# Shaping a minibinder for a DUF2577 protein

The starting design is a 91-residue minibinder with three helices, lying against a DUF2577 domain-containing protein from Lactobacillaceae.

Target sequence: MAGETMLSWWANRGGHDSEYSDIVFGTVVTEDPLTIQISNQMMLTEAFLNLSESVTDHKVKMKIDGKETTVTVLGALKKGDGVTMIRQDGGQQFYVLEKTGGDEDE

Starting binder: DDFDELEILFNRFKRFMNGLKGIFREAVRRGLRRDARDILLLIASAYKQFQKLIDRFLEEDGNGDAIELLLEFYKFKRRIFRSIVRIVRNN

The predicted pose of the binder on its target:
């Protein structure tokens, strides 16, 4: 199956680049200004964060019962939210990909 | 039937994403950090692309079934990202 072939191909690719491969988890401490804690000693402020659309408030158009309606998706990060991030480029910037769903195990 | 097609595509998308999660798990297990990052970016990109497909459907027909599918899409995304956290923490 394609998954097994893809896995073999990735494994044989080789090479590690720890400076570019960090997956970082954090917790939102404040919302405005946005701060995300990634360890006991490190908190990221807005200058270090790049947000994907998924973790922002944004608008979606829908046609409901024949009428065009604009719905706001409330994706903005809230205090206590867990986030998955990619650390990039010497650790100066973190891309916030998506929420990890707080403390919920389901 | 346009919604039936969307539902079929969503089921295929879920299988594809579970496959990517498996590949992500193996990359993490083997310590292939750059590969794991690239797979995670691919997972995120795939969600963005499927989200656009759902958004286009809703723009034309925001019926109740389509809205329920959107909610299931969000639940599925949360589940995958929770698994990603668990995978990385467990090595």
């Amino acid at each position: 199956m394609a998954g097994e072939t893809m896995l073999s191909w990735w494994a044989n690719r080789g090479g590690h680049d720890s400076e570019y491969s960090d997956i970082v988890f954090g917790t939102v401490v404040t919302e405005d200004p946005l701060t995300i804690q990634i360890s006991n000693q490190m908190m990221l402020t807005e200058a270090f964060l790049n947000l994907s659309e998924s973790v922002t408030d944004h608008k979606v158009k829908m046609k409901i019962d024949g009428k065009e309606t604009t719905v706001t998706v409330l994706g903005a990060l809230k205090k206590g939210d867990g986030v998955t991030m990619i650390r990039q480029d010497g650790g100066q910037q973190f891309y916030v990909l998506e929420k990890t769903g707080g403390d919920e195990d389901e | 039937d346009d919604f039936d097609e969307l539902e079929i595509l969503f089921n295929r998308f879920k299988r594809f994403m579970n496959g990517l999660k498996g590949i992500f798990r193996e990359a993490v297990r083997r310590g292939l950090r750059r590969d794991a990052r690239d797979i995670l970016l691919l997972i995120a990109s795939a969600y963005k692309q499927f989200q656009k497909l759902i958004d286009r459907f809703l723009e034309e027909d925001g019926n109740g079934d389509a809205i329920e599918l959107l909610l299931e899409f969000y639940k599925f995304k949360r589940r995958i990202f929770r698994s990603i956290v668990r995978i990385v923490r467990n090595n």

Binder Phe24, Leu40, Val85 and Val88 cover a nonpolar patch formed by target Ile23, Phe25, Ile86 and Leu97. Binder Leu58 and Gly62 make backbone hydrogen bonds with target Lys63, and binder Lys77 forms a salt bridge with target Glu98. Helices 1 and 2 also reach target residues near the N-terminus, including Trp10 and Arg13.

Every structure and binding outcome here is computed, not measured. Each variant is built on and compared with the baseline, the best design so far. Swaps always refer to the binder.

## Variant 1

Problem: Is p.Asp55Glu/p.Arg82Lys predicted to make the binder bind better?

Solution: Yes, predicted binding goes up. In helix 2, Asp55 only grazes the target, whereas the longer Glu55 hydrogen-bonds to target His58 and rests on Val60. In helix 3, Lys82 gives up arginine's packing against target Glu106. Binder Ala44, Lys48 and Gln51 newly engage target Leu97, Glu53 and His58, respectively, while binder Asp35 releases target Trp10 and Arg13. Glutamate's reach is a plausible cause, though neither swap is tested alone. Both enter the baseline.

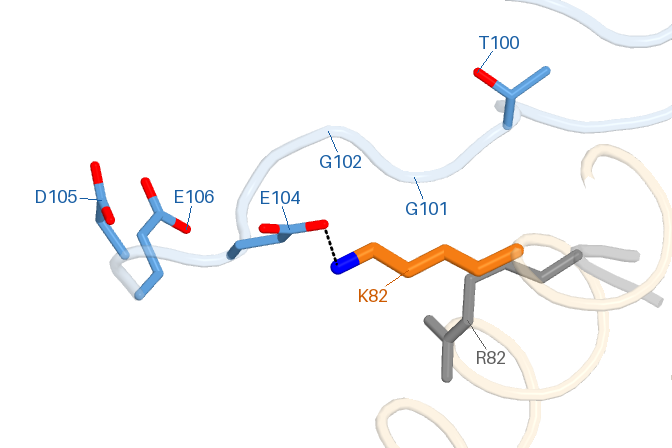
The p.Arg82Lys swap near target Thr100, Gly101, Gly102 and Glu106, with the old side chain gray, the new one orange and target residues blue. Dashes in these pictures mark polar contacts in a single prediction; some don't hold up in repeat predictions, and the text doesn't count them.

## Variant 2

Problem: Where does p.Asp38Tyr/p.Phe81Lys stand against the baseline in predicted binding?

Solution: Far behind. In the baseline, Asp38 in helix 2 has no stable partner, and Phe81 in helix 3 lies against target Glu98. The variant cannot be placed reliably, so its contacts are unknown. Trading an interface ring for a flexible, charged chain may be costly, but Tyr38 could also contribute.

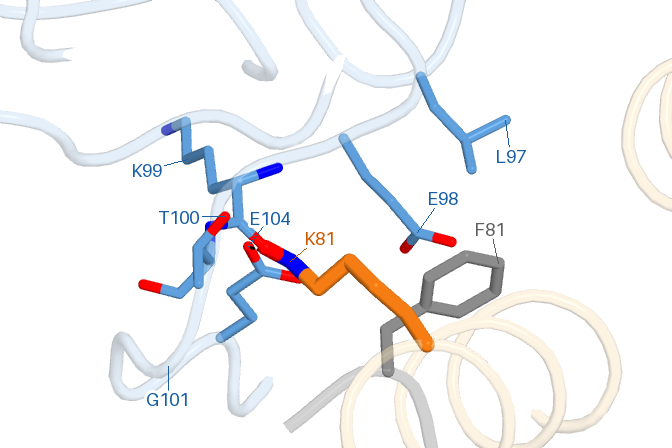
The p.Phe81Lys swap near target Leu97, Glu98 and Thr100.

## Variant 3

Problem: For p.Phe24Trp/p.Tyr74His, which way does predicted binding move?

Solution: Sharply downward. Phe24 in helix 1 sits against target Ile23, which the bulkier tryptophan only brushes. In helix 3, His74 loses tyrosine's faint contact with target His58 and Val73. New contacts appear elsewhere, but those of binder Ala44, Lys48 and Gln51 vanish, suggesting that helix 2 sits less well.

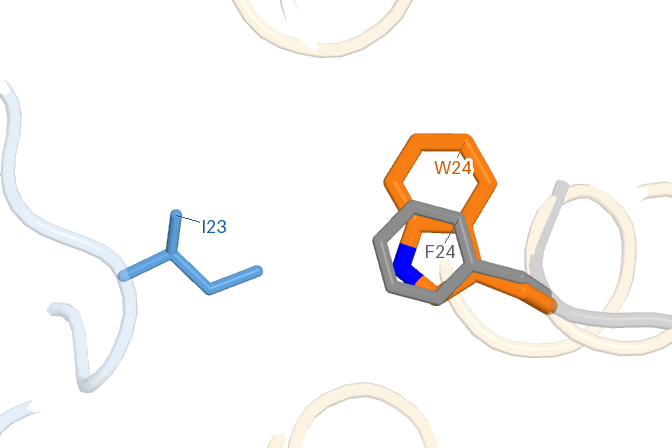
The p.Phe24Trp swap beside target Ile23, with the old binder laid onto the new pose.

## Variant 4

Problem: Is predicted binding diminished in p.Leu32Arg/p.Val85Lys?

Solution: No, it is enhanced. Loop position 32 stays clear of the target with either residue. In helix 3, Lys85 meets target Phe25 and Thr100, just as valine does. Lysine's hydrocarbon stem can pack while its charged tip stays in water, but the unchanged contacts do not explain the gain. Both swaps join the baseline.

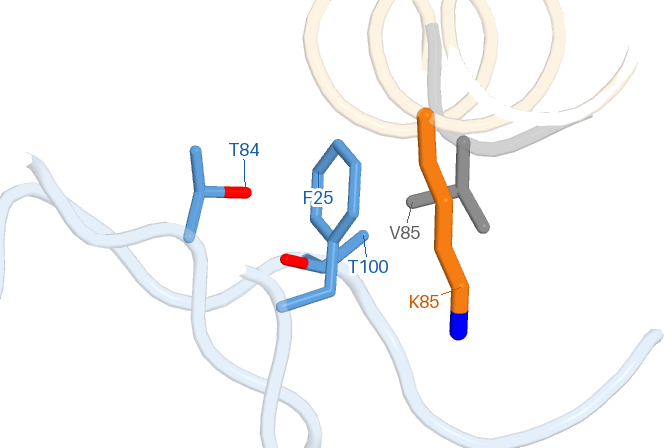
The p.Val85Lys swap near target Phe25, Thr84 and Thr100.

## Variant 5

Problem: Does p.Asp35Lys/p.Lys77Pro improve predicted binding?

Solution: No, it is much worse. In helix 2, Lys35 hydrogen-bonds to the backbone of target Trp10, Ala11 and Arg13, where aspartate has no lasting contact. Pro77 still touches target Glu98 but cannot form the salt bridge, and binder Glu55 loses its bond to target His58. The missing charge and proline's strain on helix 3 probably outweigh the new bonds.

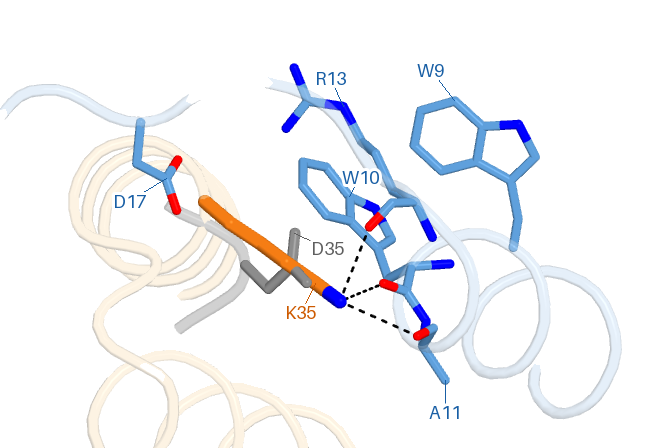
The p.Asp35Lys swap near target Trp10, Ala11 and Arg13.

## Variant 6

Problem: How does p.Glu59Val/p.Lys82Arg/p.Val88Leu compare with the baseline?

Solution: It is predicted to trail by a wide margin. Val59 in helix 2 keeps contact with target Lys61 but drops the complementary charge. Arg82 loses the salt bridge that Lys82 makes with target Glu106 in this baseline. Leu88 in helix 3 touches target Ile23 as well as Phe25, and binder Glu55 lets go of target His58. The polar losses may matter, but the three swaps cannot be separated.

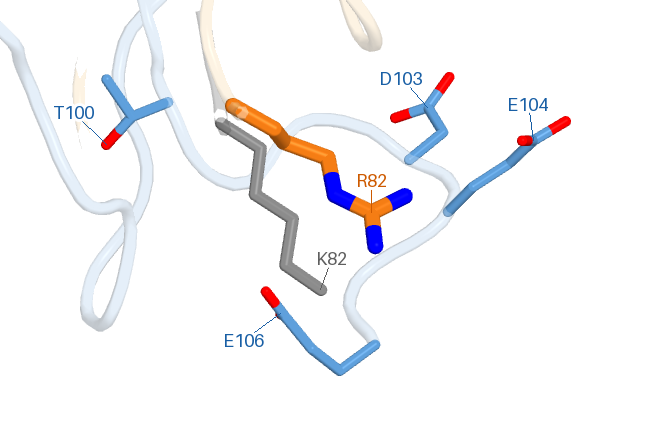
The p.Lys82Arg swap near target Thr100 and Glu106.

## Variant 7

Problem: In which direction does p.Ile39Arg/p.Val88Met shift predicted binding?

Solution: Downward. Position 39 in helix 2 has no consistent target contact before or after. Met88, like leucine, extends from target Phe25 to Ile23, while binder Lys82 stops packing against target Glu106. Both larger residues at 88 appear in weaker variants, hinting that compact valine fits better.

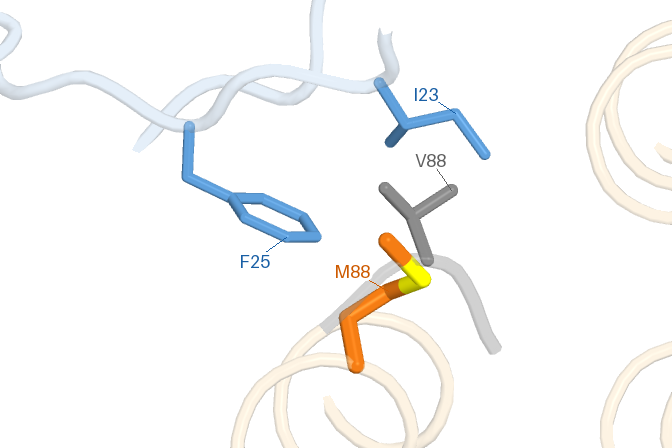
The p.Val88Met swap beside target Ile23 and Phe25.

## Variant 8

Problem: Does p.Phe10Tyr/p.Asp65Pro/p.Leu70Tyr weaken predicted binding?

Solution: No, it strengthens it. Positions 10, in helix 1, and 65, at the start of helix 3, remain off the interface. Further along helix 3, Tyr70 reaches target Met62 and Val73, which leucine does not. A broad ring suits these nonpolar strand residues and is the likeliest contributor, though it is not isolated. Binder Lys82 loses its salt bridge, which therefore seems dispensable. All three swaps carry forward.

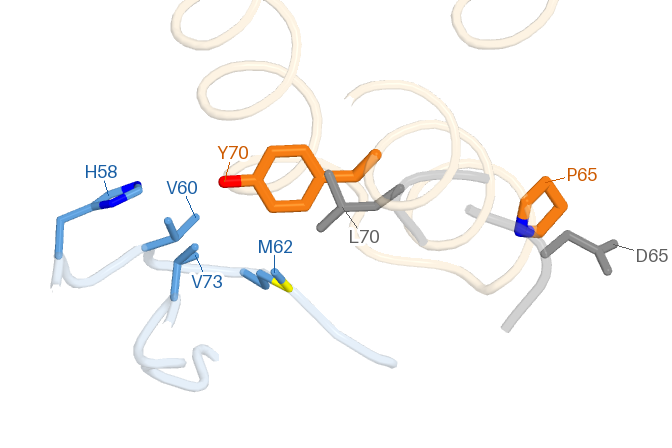
The p.Leu70Tyr and p.Asp65Pro swaps, with target His58, Val60, Met62 and Val73.

## Variant 9

Problem: Is p.Phe24Gly/p.Glu26Arg/p.Phe81His expected to bind better?

Solution: No, far worse. Gly24 has no side chain to cover target Ile23, and nearby position 26 stays out of contact. His81 keeps phenylalanine's partners, target Glu98 and Thr100, adding Leu97 and a hydrogen bond to Thr84. However, binder Lys48, Gln51 and Glu55 all lose their polar links. That loss, along with glycine's poor packing and weak helix preference, could explain the drop.

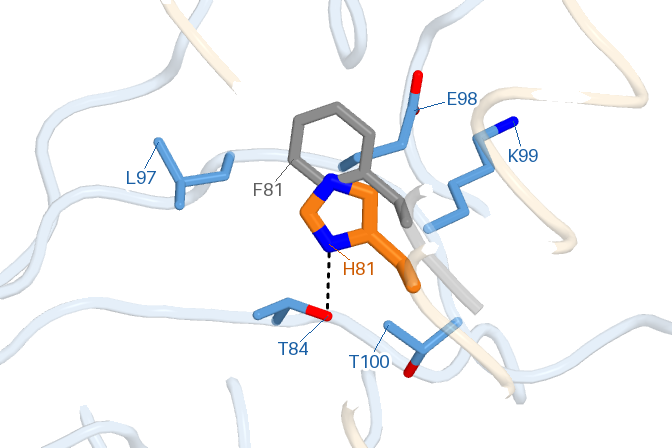
The p.Phe81His swap near target Thr84, Leu97, Glu98 and Thr100.

## Variant 10

Problem: Where does p.Arg37Val/p.Phe81Met rank in predicted binding?

Solution: About level with the baseline, which is kept. In helix 2, Val37 retains arginine's contact with target Ile86 and adds Tyr20, Asp22 and Ile23. Met81 stays on target Glu98 while trading Thr100 for Thr84. Both sites seem to accept these nonpolar replacements, although the extra contacts bring no clear gain.

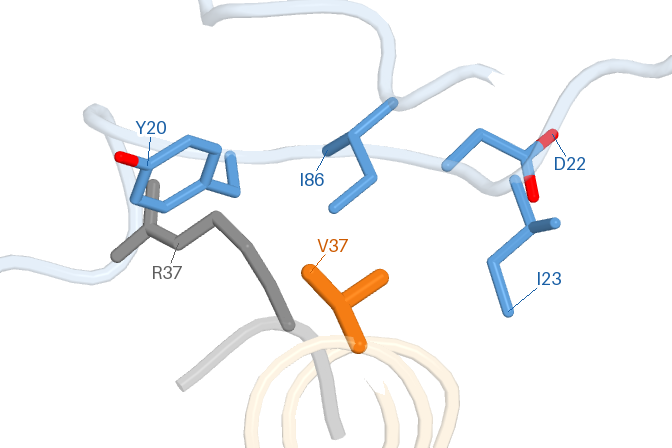
The p.Arg37Val swap among target Tyr20, Asp22, Ile23 and Ile86.

## Variant 11

Problem: What direction does predicted binding take with p.Leu42Phe/p.Leu58Ile?

Solution: Steeply downward. Position 42 in helix 2 engages the target in neither form. Near that helix's end, Ile58 still touches target Met62, but the backbone bonds from binder positions 58 and 62 to target Lys63 both disappear. Binder Tyr70 also leaves target Met62. Isoleucine branches close to the backbone, which may disturb this close pairing of the chains.

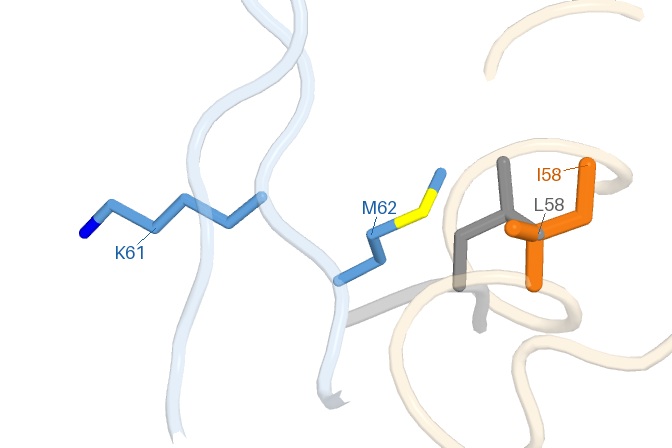
The p.Leu58Ile swap beside target Lys61 and Met62.

## Variant 12

Problem: Is predicted binding reduced in p.Gln51Arg/p.Asn63Ser/p.Phe81Met?

Solution: No, it is about the same, and the baseline stands. Arg51 in helix 2 exchanges glutamine's hydrogen bond to target His58 for packing there and a salt bridge with target Glu53, perhaps an even trade. Loop residue Ser63, like asparagine, only skims target Lys63. Met81 again rests on target Thr84 and Glu98.

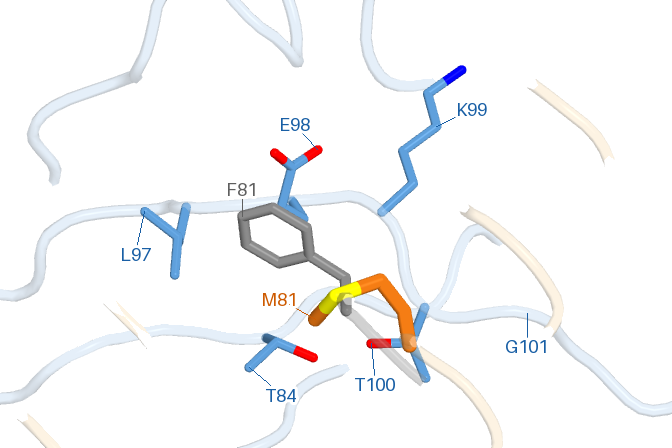
The p.Phe81Met swap near target Thr84, Glu98 and Thr100.

## Variant 13

Problem: Does p.Arg34Ile/p.Glu55Arg raise predicted binding?

Solution: No, it falls a long way. In helix 2, Ile34 meets target His16, whereas arginine grazes Ser18. Arg55 keeps glutamate's contacts with target His58 and Val60 and adds a salt bridge to Glu53. Meanwhile, binder Lys48 loses that same partner, and binder Ala44 and Gln51 disengage. Arginine may compete with its neighbors, so a new salt bridge need not be a net gain.

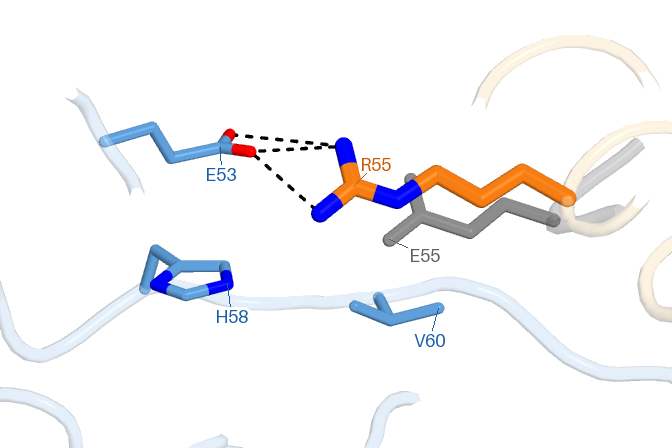
The p.Glu55Arg swap near target Glu53, His58 and Val60.

## Variant 14

Problem: Where does p.Glu26Asp/p.Lys77Glu fall relative to the baseline?

Solution: Far behind in predicted binding. Position 26 still makes no lasting contact. Glu77 replaces the salt bridge to target Glu98 with two neighboring negative charges. The pose shifts, and binder Gln51 loses its bond to target His58. Repulsion is a likely cause, and the result with Pro77 also points to a need for positive charge here.

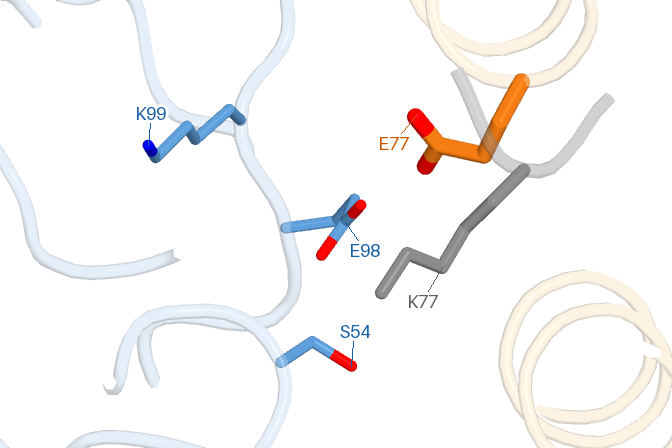
The p.Lys77Glu swap near target Ser54, Glu98 and Lys99.

## Variant 15

Problem: Which way does p.Ile39Pro/p.Ile67Val/p.Phe81Met move predicted binding?

Solution: Strongly downward. Pro39 touches target Trp10, unlike isoleucine. In helix 3, the shorter Val67 leaves target Met62 and only brushes Ile64, while Met81 adds target Thr84 to phenylalanine's contacts. Since Met81 also appears in two level variants, suspicion falls on the other swaps, especially proline, which can distort helix 2.

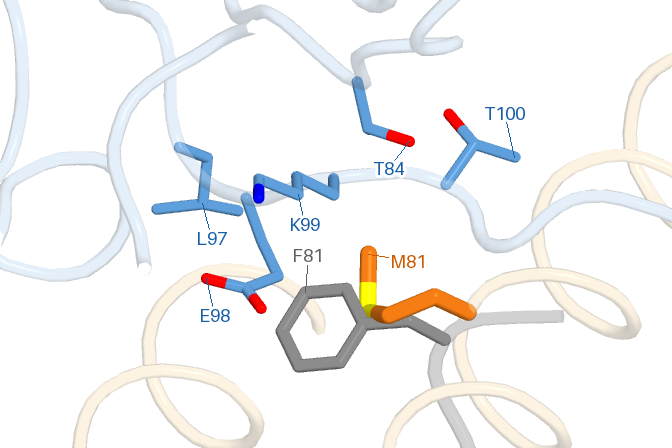
The p.Phe81Met swap near target Thr84, Leu97, Glu98 and Thr100.

## Variant 16

Problem: Does p.Ala44Ser/p.Ile67Val diminish predicted binding?

Solution: No, it holds roughly steady, and the baseline is retained. Ser44, small like alanine, still fits against target Leu97. Val67 again gives up target Met62, while binder Gly62 gains a backbone bond to target Asp65. Valine's apparent tolerance here strengthens the case against Pro39 in the previous variant.

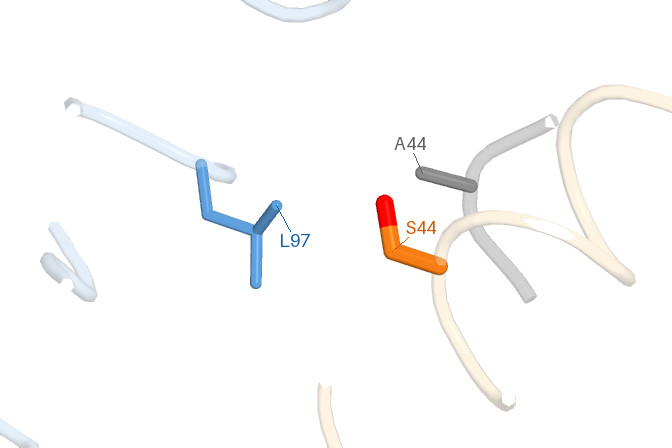
The p.Ala44Ser swap beside target Leu97.

## What this target wants

The best design is variant 8, carrying p.Phe10Tyr/p.Leu32Arg/p.Asp55Glu/p.Asp65Pro/p.Leu70Tyr/p.Arg82Lys/p.Val85Lys. It is predicted to bind far better than the start, with a confidently modelled interface.

Final binder: DDFDELEILYNRFKRFMNGLKGIFREAVRRGRRRDARDILLLIASAYKQFQKLIERFLEEDGNGPAIELYLEFYKFKRRIFKSIKRIVRNN

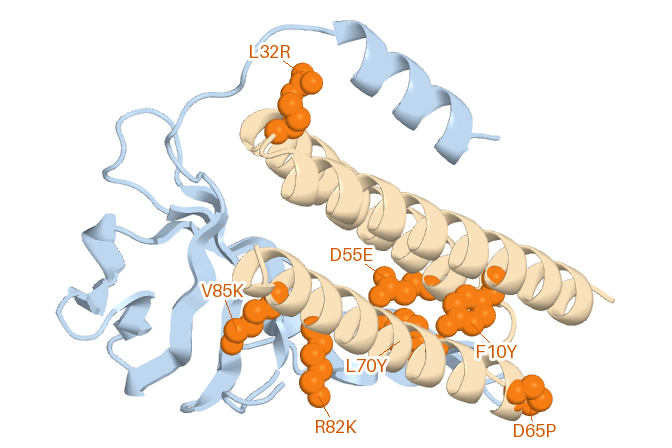
The whole final complex, with the target pale blue, the binder pale orange and side chains that differ from the start as orange spheres.

Because swaps come in groups, preferences at single positions are inferences. The predictions favor nonpolar cover for target Ile23, Phe25, Ile86 and Leu97, supplied by binder Phe24, Leu40, a small residue at 44, the stem of Lys85 and a compact Val88. Around target Met62, they favor binder Tyr70 and Leu58, with the backbone bonds from positions 58 and 62 to target Lys63 intact.

Polar contacts complete the favored interface. Binder Lys48 pairs with target Glu53, binder Gln51 and Glu55 bond to target His58, and binder Lys77 pairs with target Glu98. Arginine appears acceptable at 51, and position 81 suits phenylalanine or methionine.

The predictions argue against proline within helices at 39 or 77, negative charge at 77, arginine at 55, isoleucine at 58, lysine or histidine at 81, and large size changes at 24. They favor preserving the helix 2 network over adding contacts at its expense.